Target: an SRPBCC domain-containing protein from a Euryarchaeota archaeon.

Target sequence: MAKPAPPHAVVLGDARITIDAIPAQVFEALTNQERLVEWWGDDVRVDAQIGGVYEATLPNRRLEATITTIEGPRKLSFAWPLAKDDRSVVTTVAYGLYPKGPQTAVHVTHHSPEAVAGDWGTMWQQTLELLKSYLETPQPASDG

Starting nanobody (numbered sequentially, not by an antibody scheme): EVQLVESGGGLVQAGGSLRLSCVASGIDISLYSMAWYRQPPGNERDWVATILGETILYADSVKGRFTVSRDNAKNTLYLQMNSLEPEDTATYYCWDRRNRIWGQGTLVTVSS

Structure prediction before any mutation:
Amino acid sequence: MAKPAPPHAVVLGDARITIDAIPAQVFEALTNQERLVEWWGDDVRVDAQIGGVYEATLPNRRLEATITTIEGPRKLSFAWPLAKDDRSVVTTVAYGLYPKGPQTAVHVTHHSPEAVAGDWGTMWQQTLELLKSYLETPQPASDG
Amino acid sequence: EVQLVESGGGLVQAGGSLRLSCVASGIDISLYSMAWYRQPPGNERDWVATILGETILYADSVKGRFTVSRDNAKNTLYLQMNSLEPEDTATYYCWDRRNRIWGQGTLVTVSS
């Protein structure tokens, strides 16, 4: 019998943005390793399936997470253990992608069973701003 | 091929200012995620700032003191550093995320 998900009493982040791209394009930018290295982080490892790794080196931390939901082109969630003192706290990040005519409304939430120090809301807002800039900036041509 | 060449480093008194330049060739910097990193003597390379499209992000340690800009006509990325502190002493590098290319670096020394 599966246990219910642990309660997440704390919202570490809750950010939203609208991007001039369709949900499939946004989803690919969030789940394709070769796209993620272009806007989000370094040393990206993604196994795009439930139970797969979702890992990246960000400017001031390493994210090492496990995918818990992946339902293209609408949903991506992952469990992200964060250090707190001498232990880890398993937090949950969830992206929702919602069609809005020719655009996509993107919502990311970050929940935790307890408080974890950090400016998490700012981090997620900045992540969404990078994603928007990436998808709305013309792609460089490889050659003629 | 892609090349990034930093310049503008030097010795400056605490509280002073410097502007670093990163001249790019082989890419159009307006279409790429570009970043400034710095490596203090004897330490690891630290992120300073990122620019992609109209989005500019700063490390907390430099926020409010450093400003990134670019001149697309000159294909040049700038880092304006104000209110410099001895802790800002480092070799500063320009970084092209897509091609994974570093510049050679330019040394900034901030004396107390």

Every structure and outcome here is a computed prediction, and none comes from a laboratory measurement.

## Round 1: R97K

Is the R97K variant predicted to bind more tightly or more loosely than the starting design?

Result: Neither; predicted binding is about the same. In the binder's CDR3, R97 rests against the target's V37, E38, W39 and G41, hydrogen-bonds to the G41 backbone and forms a salt bridge with D42. Lysine keeps the positive charge, but its placement is too uncertain to say which contacts survive. The starting design remains the current lead.

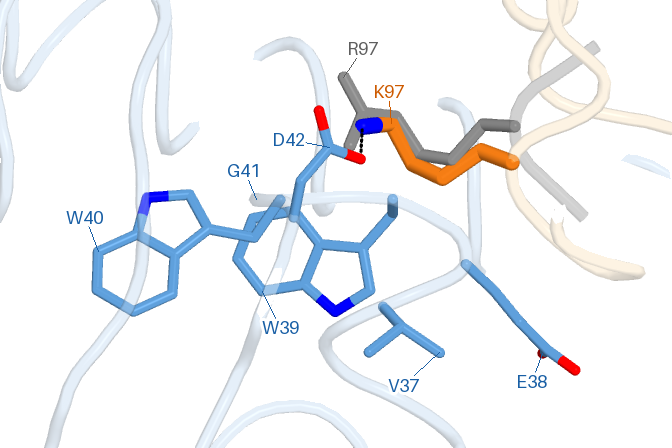
R97K beside target residues V37 to D42, with the old side chain gray, the new one orange and the target's residues blue. Each close-up shows one of several predicted models, with close polar atoms joined by dashes; the text follows the consensus of the predictions, so the two can differ.

## Round 2: E54K

Is any binding benefit expected from E54K?

Result: Yes, a predicted benefit. This CDR2 position only grazes the target's S133, as either glutamate or lysine, so the contacts do not explain the gain. Reversing the charge may suit a target surface with acidic residues such as E129. K54 joins the current lead.

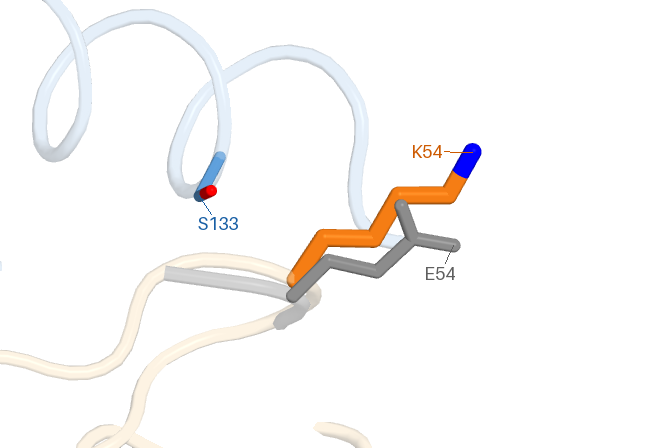
E54K near the target's S133.

## Round 3: S33R

How would S33R change the modelled interaction?

Result: It would strengthen it. In CDR1, the small S33 hardly reaches the target's E38. Arginine extends far enough to hydrogen-bond to the backbone of V37 and G41, lie against W39 and pair with D42. Its positive, donor-rich tip suits backbone carbonyls and an acid at the end of a helix. The binder's R97 gives up its contacts with E38 and G41, yet the trade is favorable and R33 is kept.

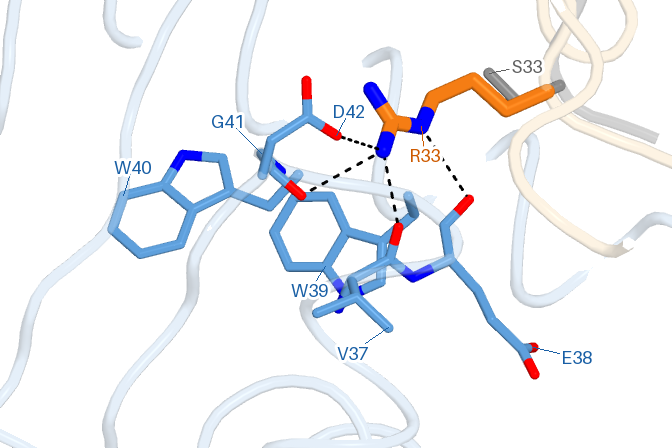
S33R beside target residues V37 to D42.

## Round 4: R97N

Is R97N predicted to help, hurt or be neutral?

Result: It helps, in the prediction. By now R97 leans on the target's V37 and shares D42 with the binder's R33. Asparagine drops that salt bridge and hydrogen-bonds to the V37 backbone. A short, neutral side chain probably relieves crowding and repulsion next to R33. N97 is carried forward.

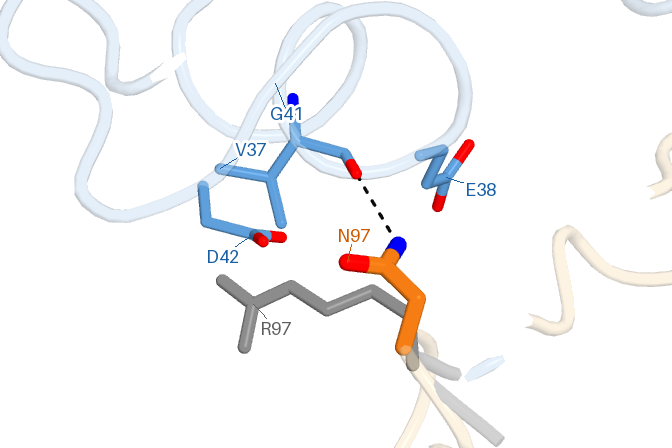
R97N with the target's V37, E38, G41 and D42.

## Round 5: N97K

Does predicted binding drop with N97K?

Result: Yes, it drops sharply. Lysine keeps the hydrogen bond to the target's V37 backbone and adds one to G41, packing on V37 and E38, and a salt bridge with D42. However, the binder's R33 loses its bonds to V37 and G41 and shifts to the backbone of W39 and W40. The positive side chains appear to compete for one site, a conflict absent in round 1, before R33 existed. N97 stays.

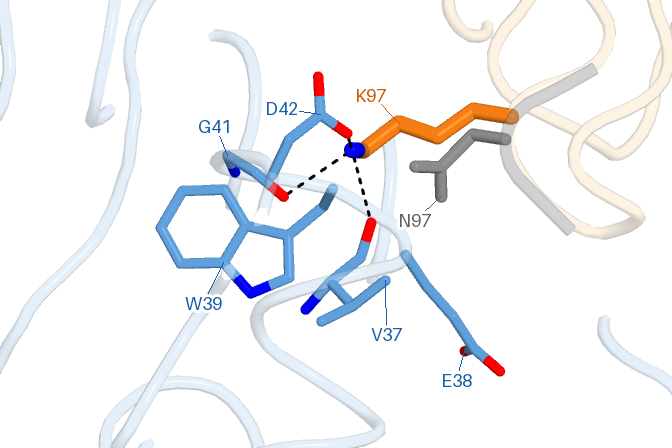
N97K with the target's V37, E38, W39, G41 and D42.

## Round 6: T50I

Is T50I a gain, a loss or neutral for predicted binding?

Result: A loss. T50, in CDR2, has no lasting contact with the target, and isoleucine only brushes the target's P59 and L130. The binder's L52 gains contact with S133, but R33 loses its hold on V37 and G41. The added bulk may disturb R33 while offering little in return, and T50 is retained.

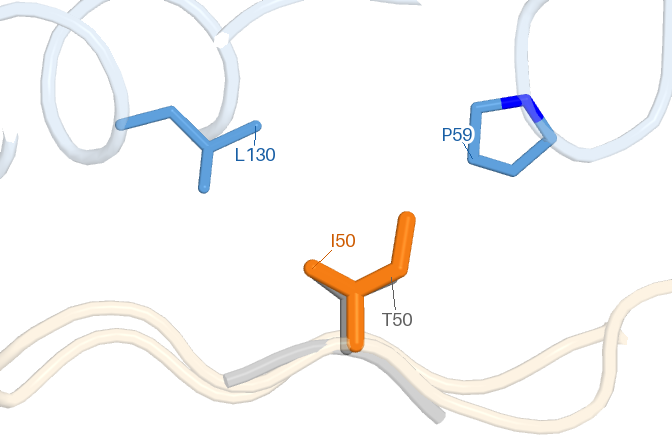
T50I near the target's P59 and L130.

## Round 7: L31D

Should the L31D variant bind more tightly or more loosely than the current lead?

Result: Much more loosely, by prediction. L31 in CDR1 sits against the target's P140, whereas aspartate makes no stable contact. A proline ring offers a nonpolar surface, which plausibly suits leucine far better than a short, charged group. The current lead keeps L31.

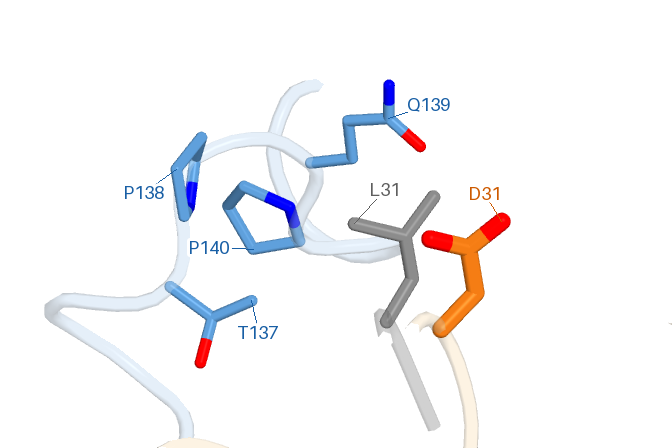
L31D beside target residues T137 to P140.

## Round 8: L52Q

Does L52Q bring any predicted binding benefit?

Result: None; it is a large predicted liability. In CDR2, L52 nestles among the target's W39, L130 and Y134, a hydrophobic patch formed where helices meet. The glutamine variant has no reliable modelled arrangement, so its contacts are unknown. Burying a polar amide there is likely to be costly. L52 stays.

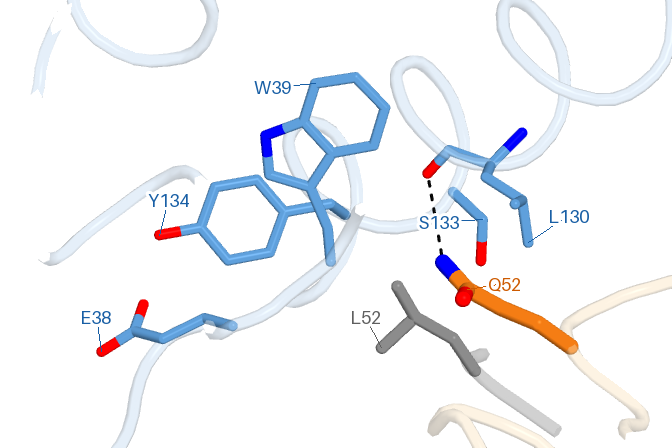
L52Q with the target's E38, W39, L130, S133 and Y134.

## Round 9: L57T

What would L57T do to the computed interaction?

Result: It would weaken it greatly. The binder's L57, also in CDR2, lies on Q126 and L130, a turn apart on a target helix. The variant cannot be placed with confidence, but threonine is probably too short and polar to cover that surface. The change is dropped.

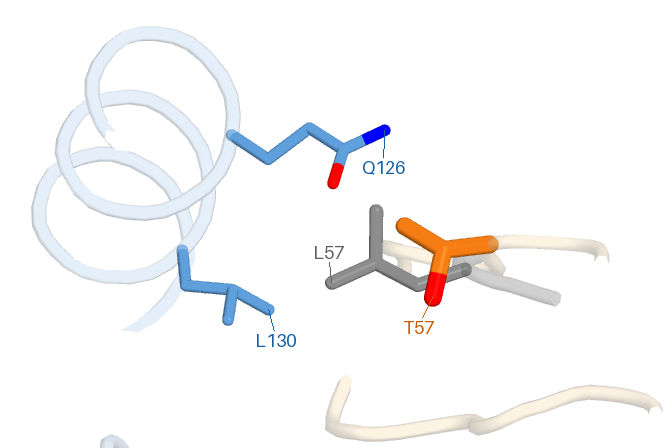
L57T beside the target's Q126 and L130.

## Round 10: R100L

Does R100L help, hurt or leave predicted binding alone?

Result: It hurts. R100 in CDR3 has only a glancing contact with the target's V37, and leucine has no persistent one. So small a difference hardly explains the loss; arginine may contribute through its charge or by supporting the loop. R100 remains.

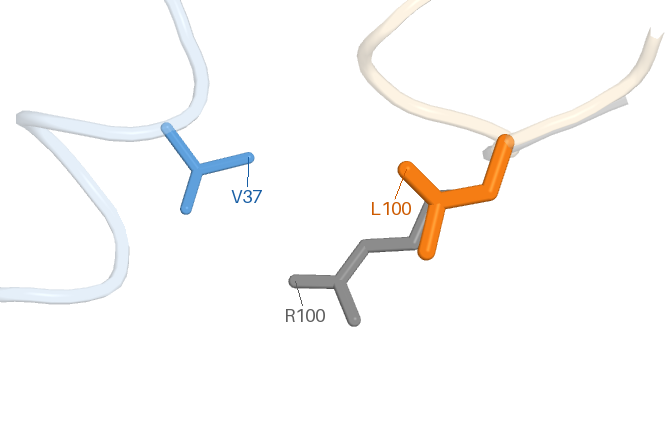
R100L near the target's V37.

## Round 11: T55R

Is binding expected to fall with T55R?

Result: Yes, steeply. T55 in CDR2 fits against the target's E129 and L130, hydrogen-bonding to the E129 backbone and to S133. Arginine might seem a natural partner for E129, but the variant yields no trustworthy pose. Its long side chain probably cannot reproduce the close fit of threonine's hydroxyl. T55 stays.

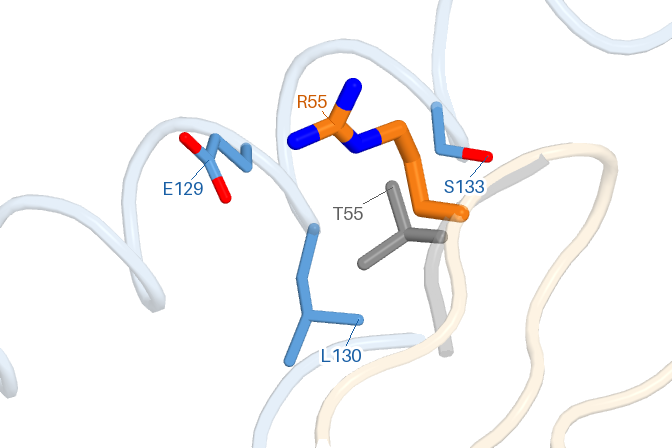
T55R with the target's E129, L130 and S133.

## Round 12: L52R

Does L52R count as a predicted gain, a loss or neutral?

Result: A large loss. Leucine's packing against the target's W39, L130 and Y134 gives way to a complex too uncertain to interpret. As with glutamine, the likely problem is a polar group on a hydrophobic patch, now with added charge and length. The current lead is unchanged.

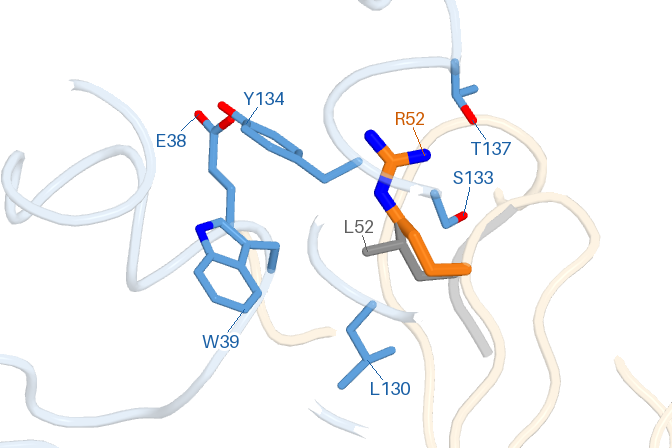
L52R with the target's E38, W39, L130, S133, Y134 and T137.

## Round 13: R98H

Is the R98H variant modelled as binding more tightly or more loosely than the current lead?

Result: More tightly, in the model. R98 in CDR3 forms a salt bridge with the target's E38. Histidine replaces it with a hydrogen bond and also packs against that residue. The compact ring may fit E38 more snugly than a flexible arginine, making a full positive charge unnecessary here. H98 enters the current lead.

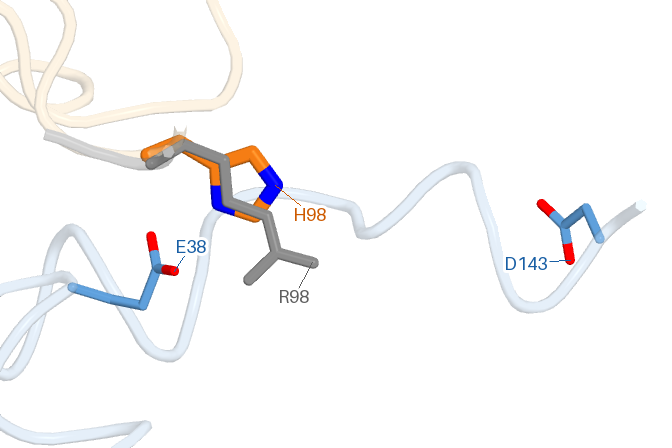
R98H with the target's E38 and D143.

## Round 14: L52I

Is there a predicted binding benefit from L52I?

Result: No, it is a serious liability. Isoleucine preserves contact with the target's W39 and Y134 and the backbone hydrogen bond to S133, but loses L130. The binder's R33 also loses a bond to the E38 backbone. Since isoleucine has leucine's size but branches closer to the main chain, shape seems to matter as well as hydrophobicity. L52 is retained.

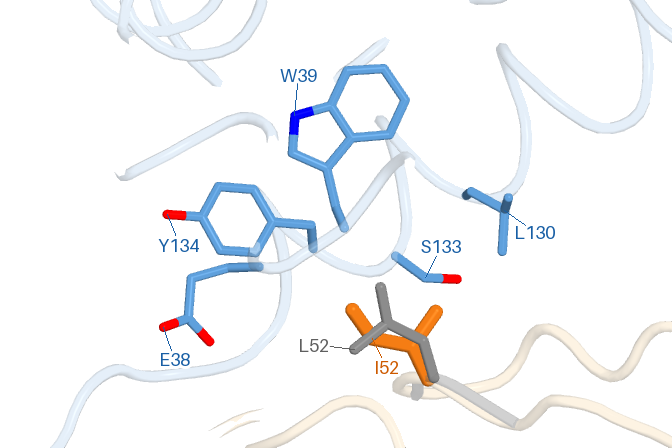
L52I with the target's E38, W39, L130, S133 and Y134.

## Round 15: T55V

How would T55V alter the predicted interaction?

Result: It would weaken it severely. Valine still rests on the target's E129 and L130, but the hydrogen bonds to the E129 backbone and S133 disappear. The side chains have nearly the same shape, which points to threonine's hydroxyl as the important feature. T55 is kept.

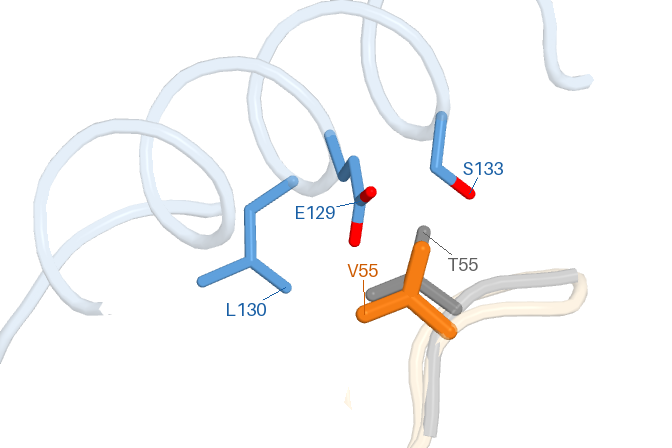
T55V with the target's E129, L130 and S133.

## Round 16: L57Y

Is L57Y expected to help, hurt or make no difference to binding?

Result: It is expected to hurt badly. Leucine covers the target's Q126 and L130, while the tyrosine variant has no dependable placement. The ring may be too bulky for this spot. Together with L57T, this suggests a need for a medium-sized nonpolar side chain. L57 stays.

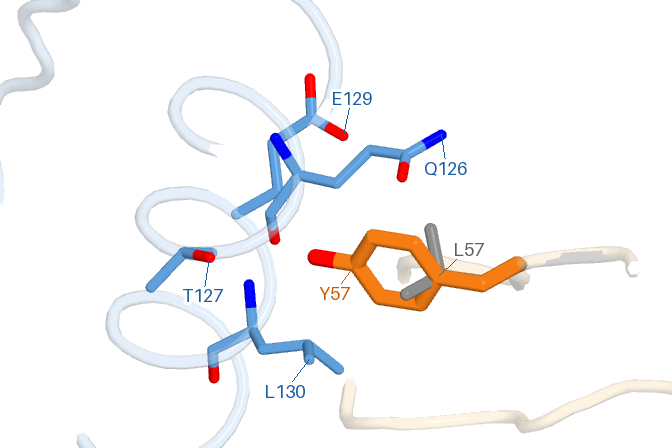
L57Y laid onto the earlier design's pose, with the target's Q126, T127, E129 and L130.

## Round 17: L52M

Does the L52M variant show a drop in computed binding?

Result: Yes, though a smaller one than the other changes at this position. Methionine retains the backbone hydrogen bond to the target's S133 and contact with Y134, but loses W39 and L130. Its flexible, nonpolar chain may adapt to the patch without filling it as leucine does. The change is not kept.

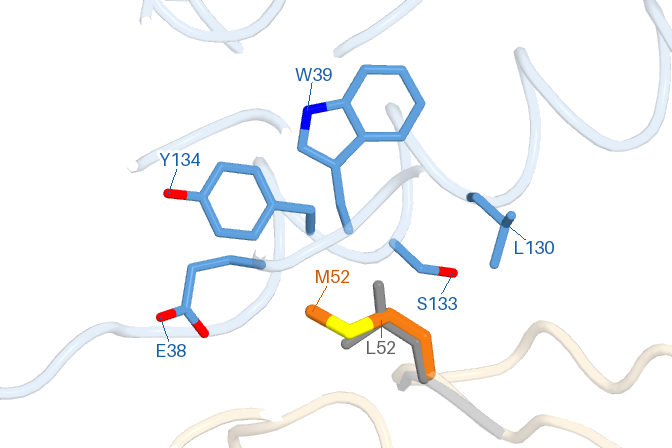
L52M with the target's E38, W39, L130, S133 and Y134.

## Round 18: R33S

Is R33S a predicted gain, a loss or neutral?

Result: A large loss. In the current lead, R33 hydrogen-bonds to the backbone of the target's V37, E38 and G41, lies on W39 and pairs with D42. Restoring serine leaves no convincing pose. Serine is presumably too short to reach these partners, and position 97 no longer has an arginine to compensate. R33 stays.

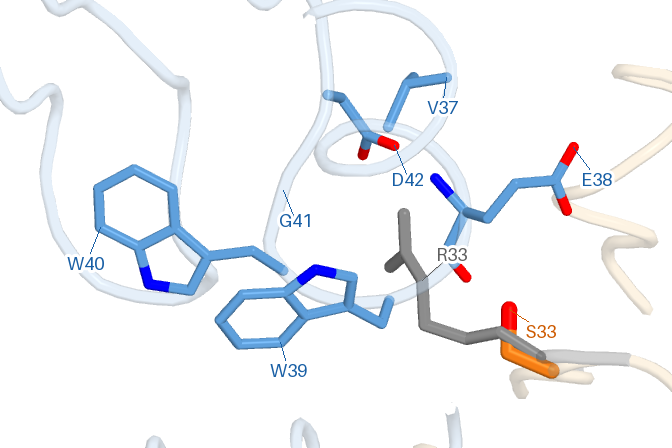
R33S laid onto the earlier design's pose, with target residues V37 to D42.

## The final design

The best design carries S33R, E54K, R97N and R98H. It is predicted to bind far better than the starting design, and its interface is modelled with confidence.

Final sequence: EVQLVESGGGLVQAGGSLRLSCVASGIDISLYRMAWYRQPPGNERDWVATILGKTILYADSVKGRFTVSRDNAKNTLYLQMNSLEPEDTATYYCWDNHNRIWGQGTLVTVSS

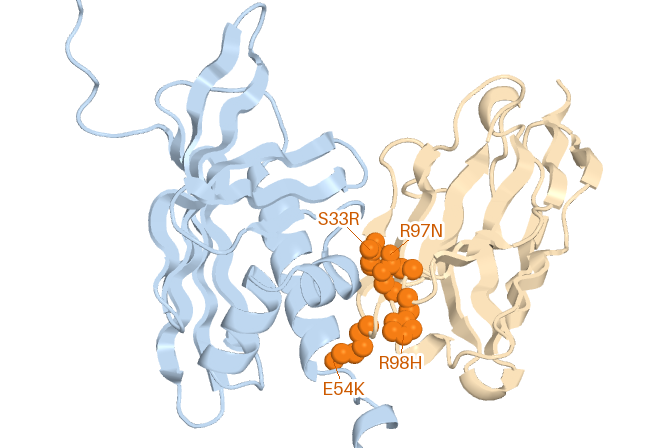
The whole final complex, with the target pale blue, the binder pale orange and the side chains that differ from the start as orange spheres.

## What this target wants

At the target's V37 to D42 stretch, the predictions favor one long, positive side chain: binder R33, reaching the backbone and D42. Beside it, they favor a short, neutral asparagine at 97 and a histidine at 98 to meet the target's E38.

On the adjoining helical surface, they favor leucine at binder position 52 for W39, L130 and Y134, leucine at 57 for Q126 and L130, and threonine at 55, whose hydroxyl can engage the E129 backbone and S133. Nonpolar L31 covers the target's T137 and P140. Framework residue W47 rests on the target's P59, though it is untested. At the margins, K54 and R100 are preferred, for reasons the contacts leave open.

The predictions disfavor a competing positive side chain at 97, extra bulk at 50, an acid at 31, loss of the hydroxyl at 55, and polar or differently shaped replacements for L52 and L57. Added contacts are not expected to pay off when they dislodge R33.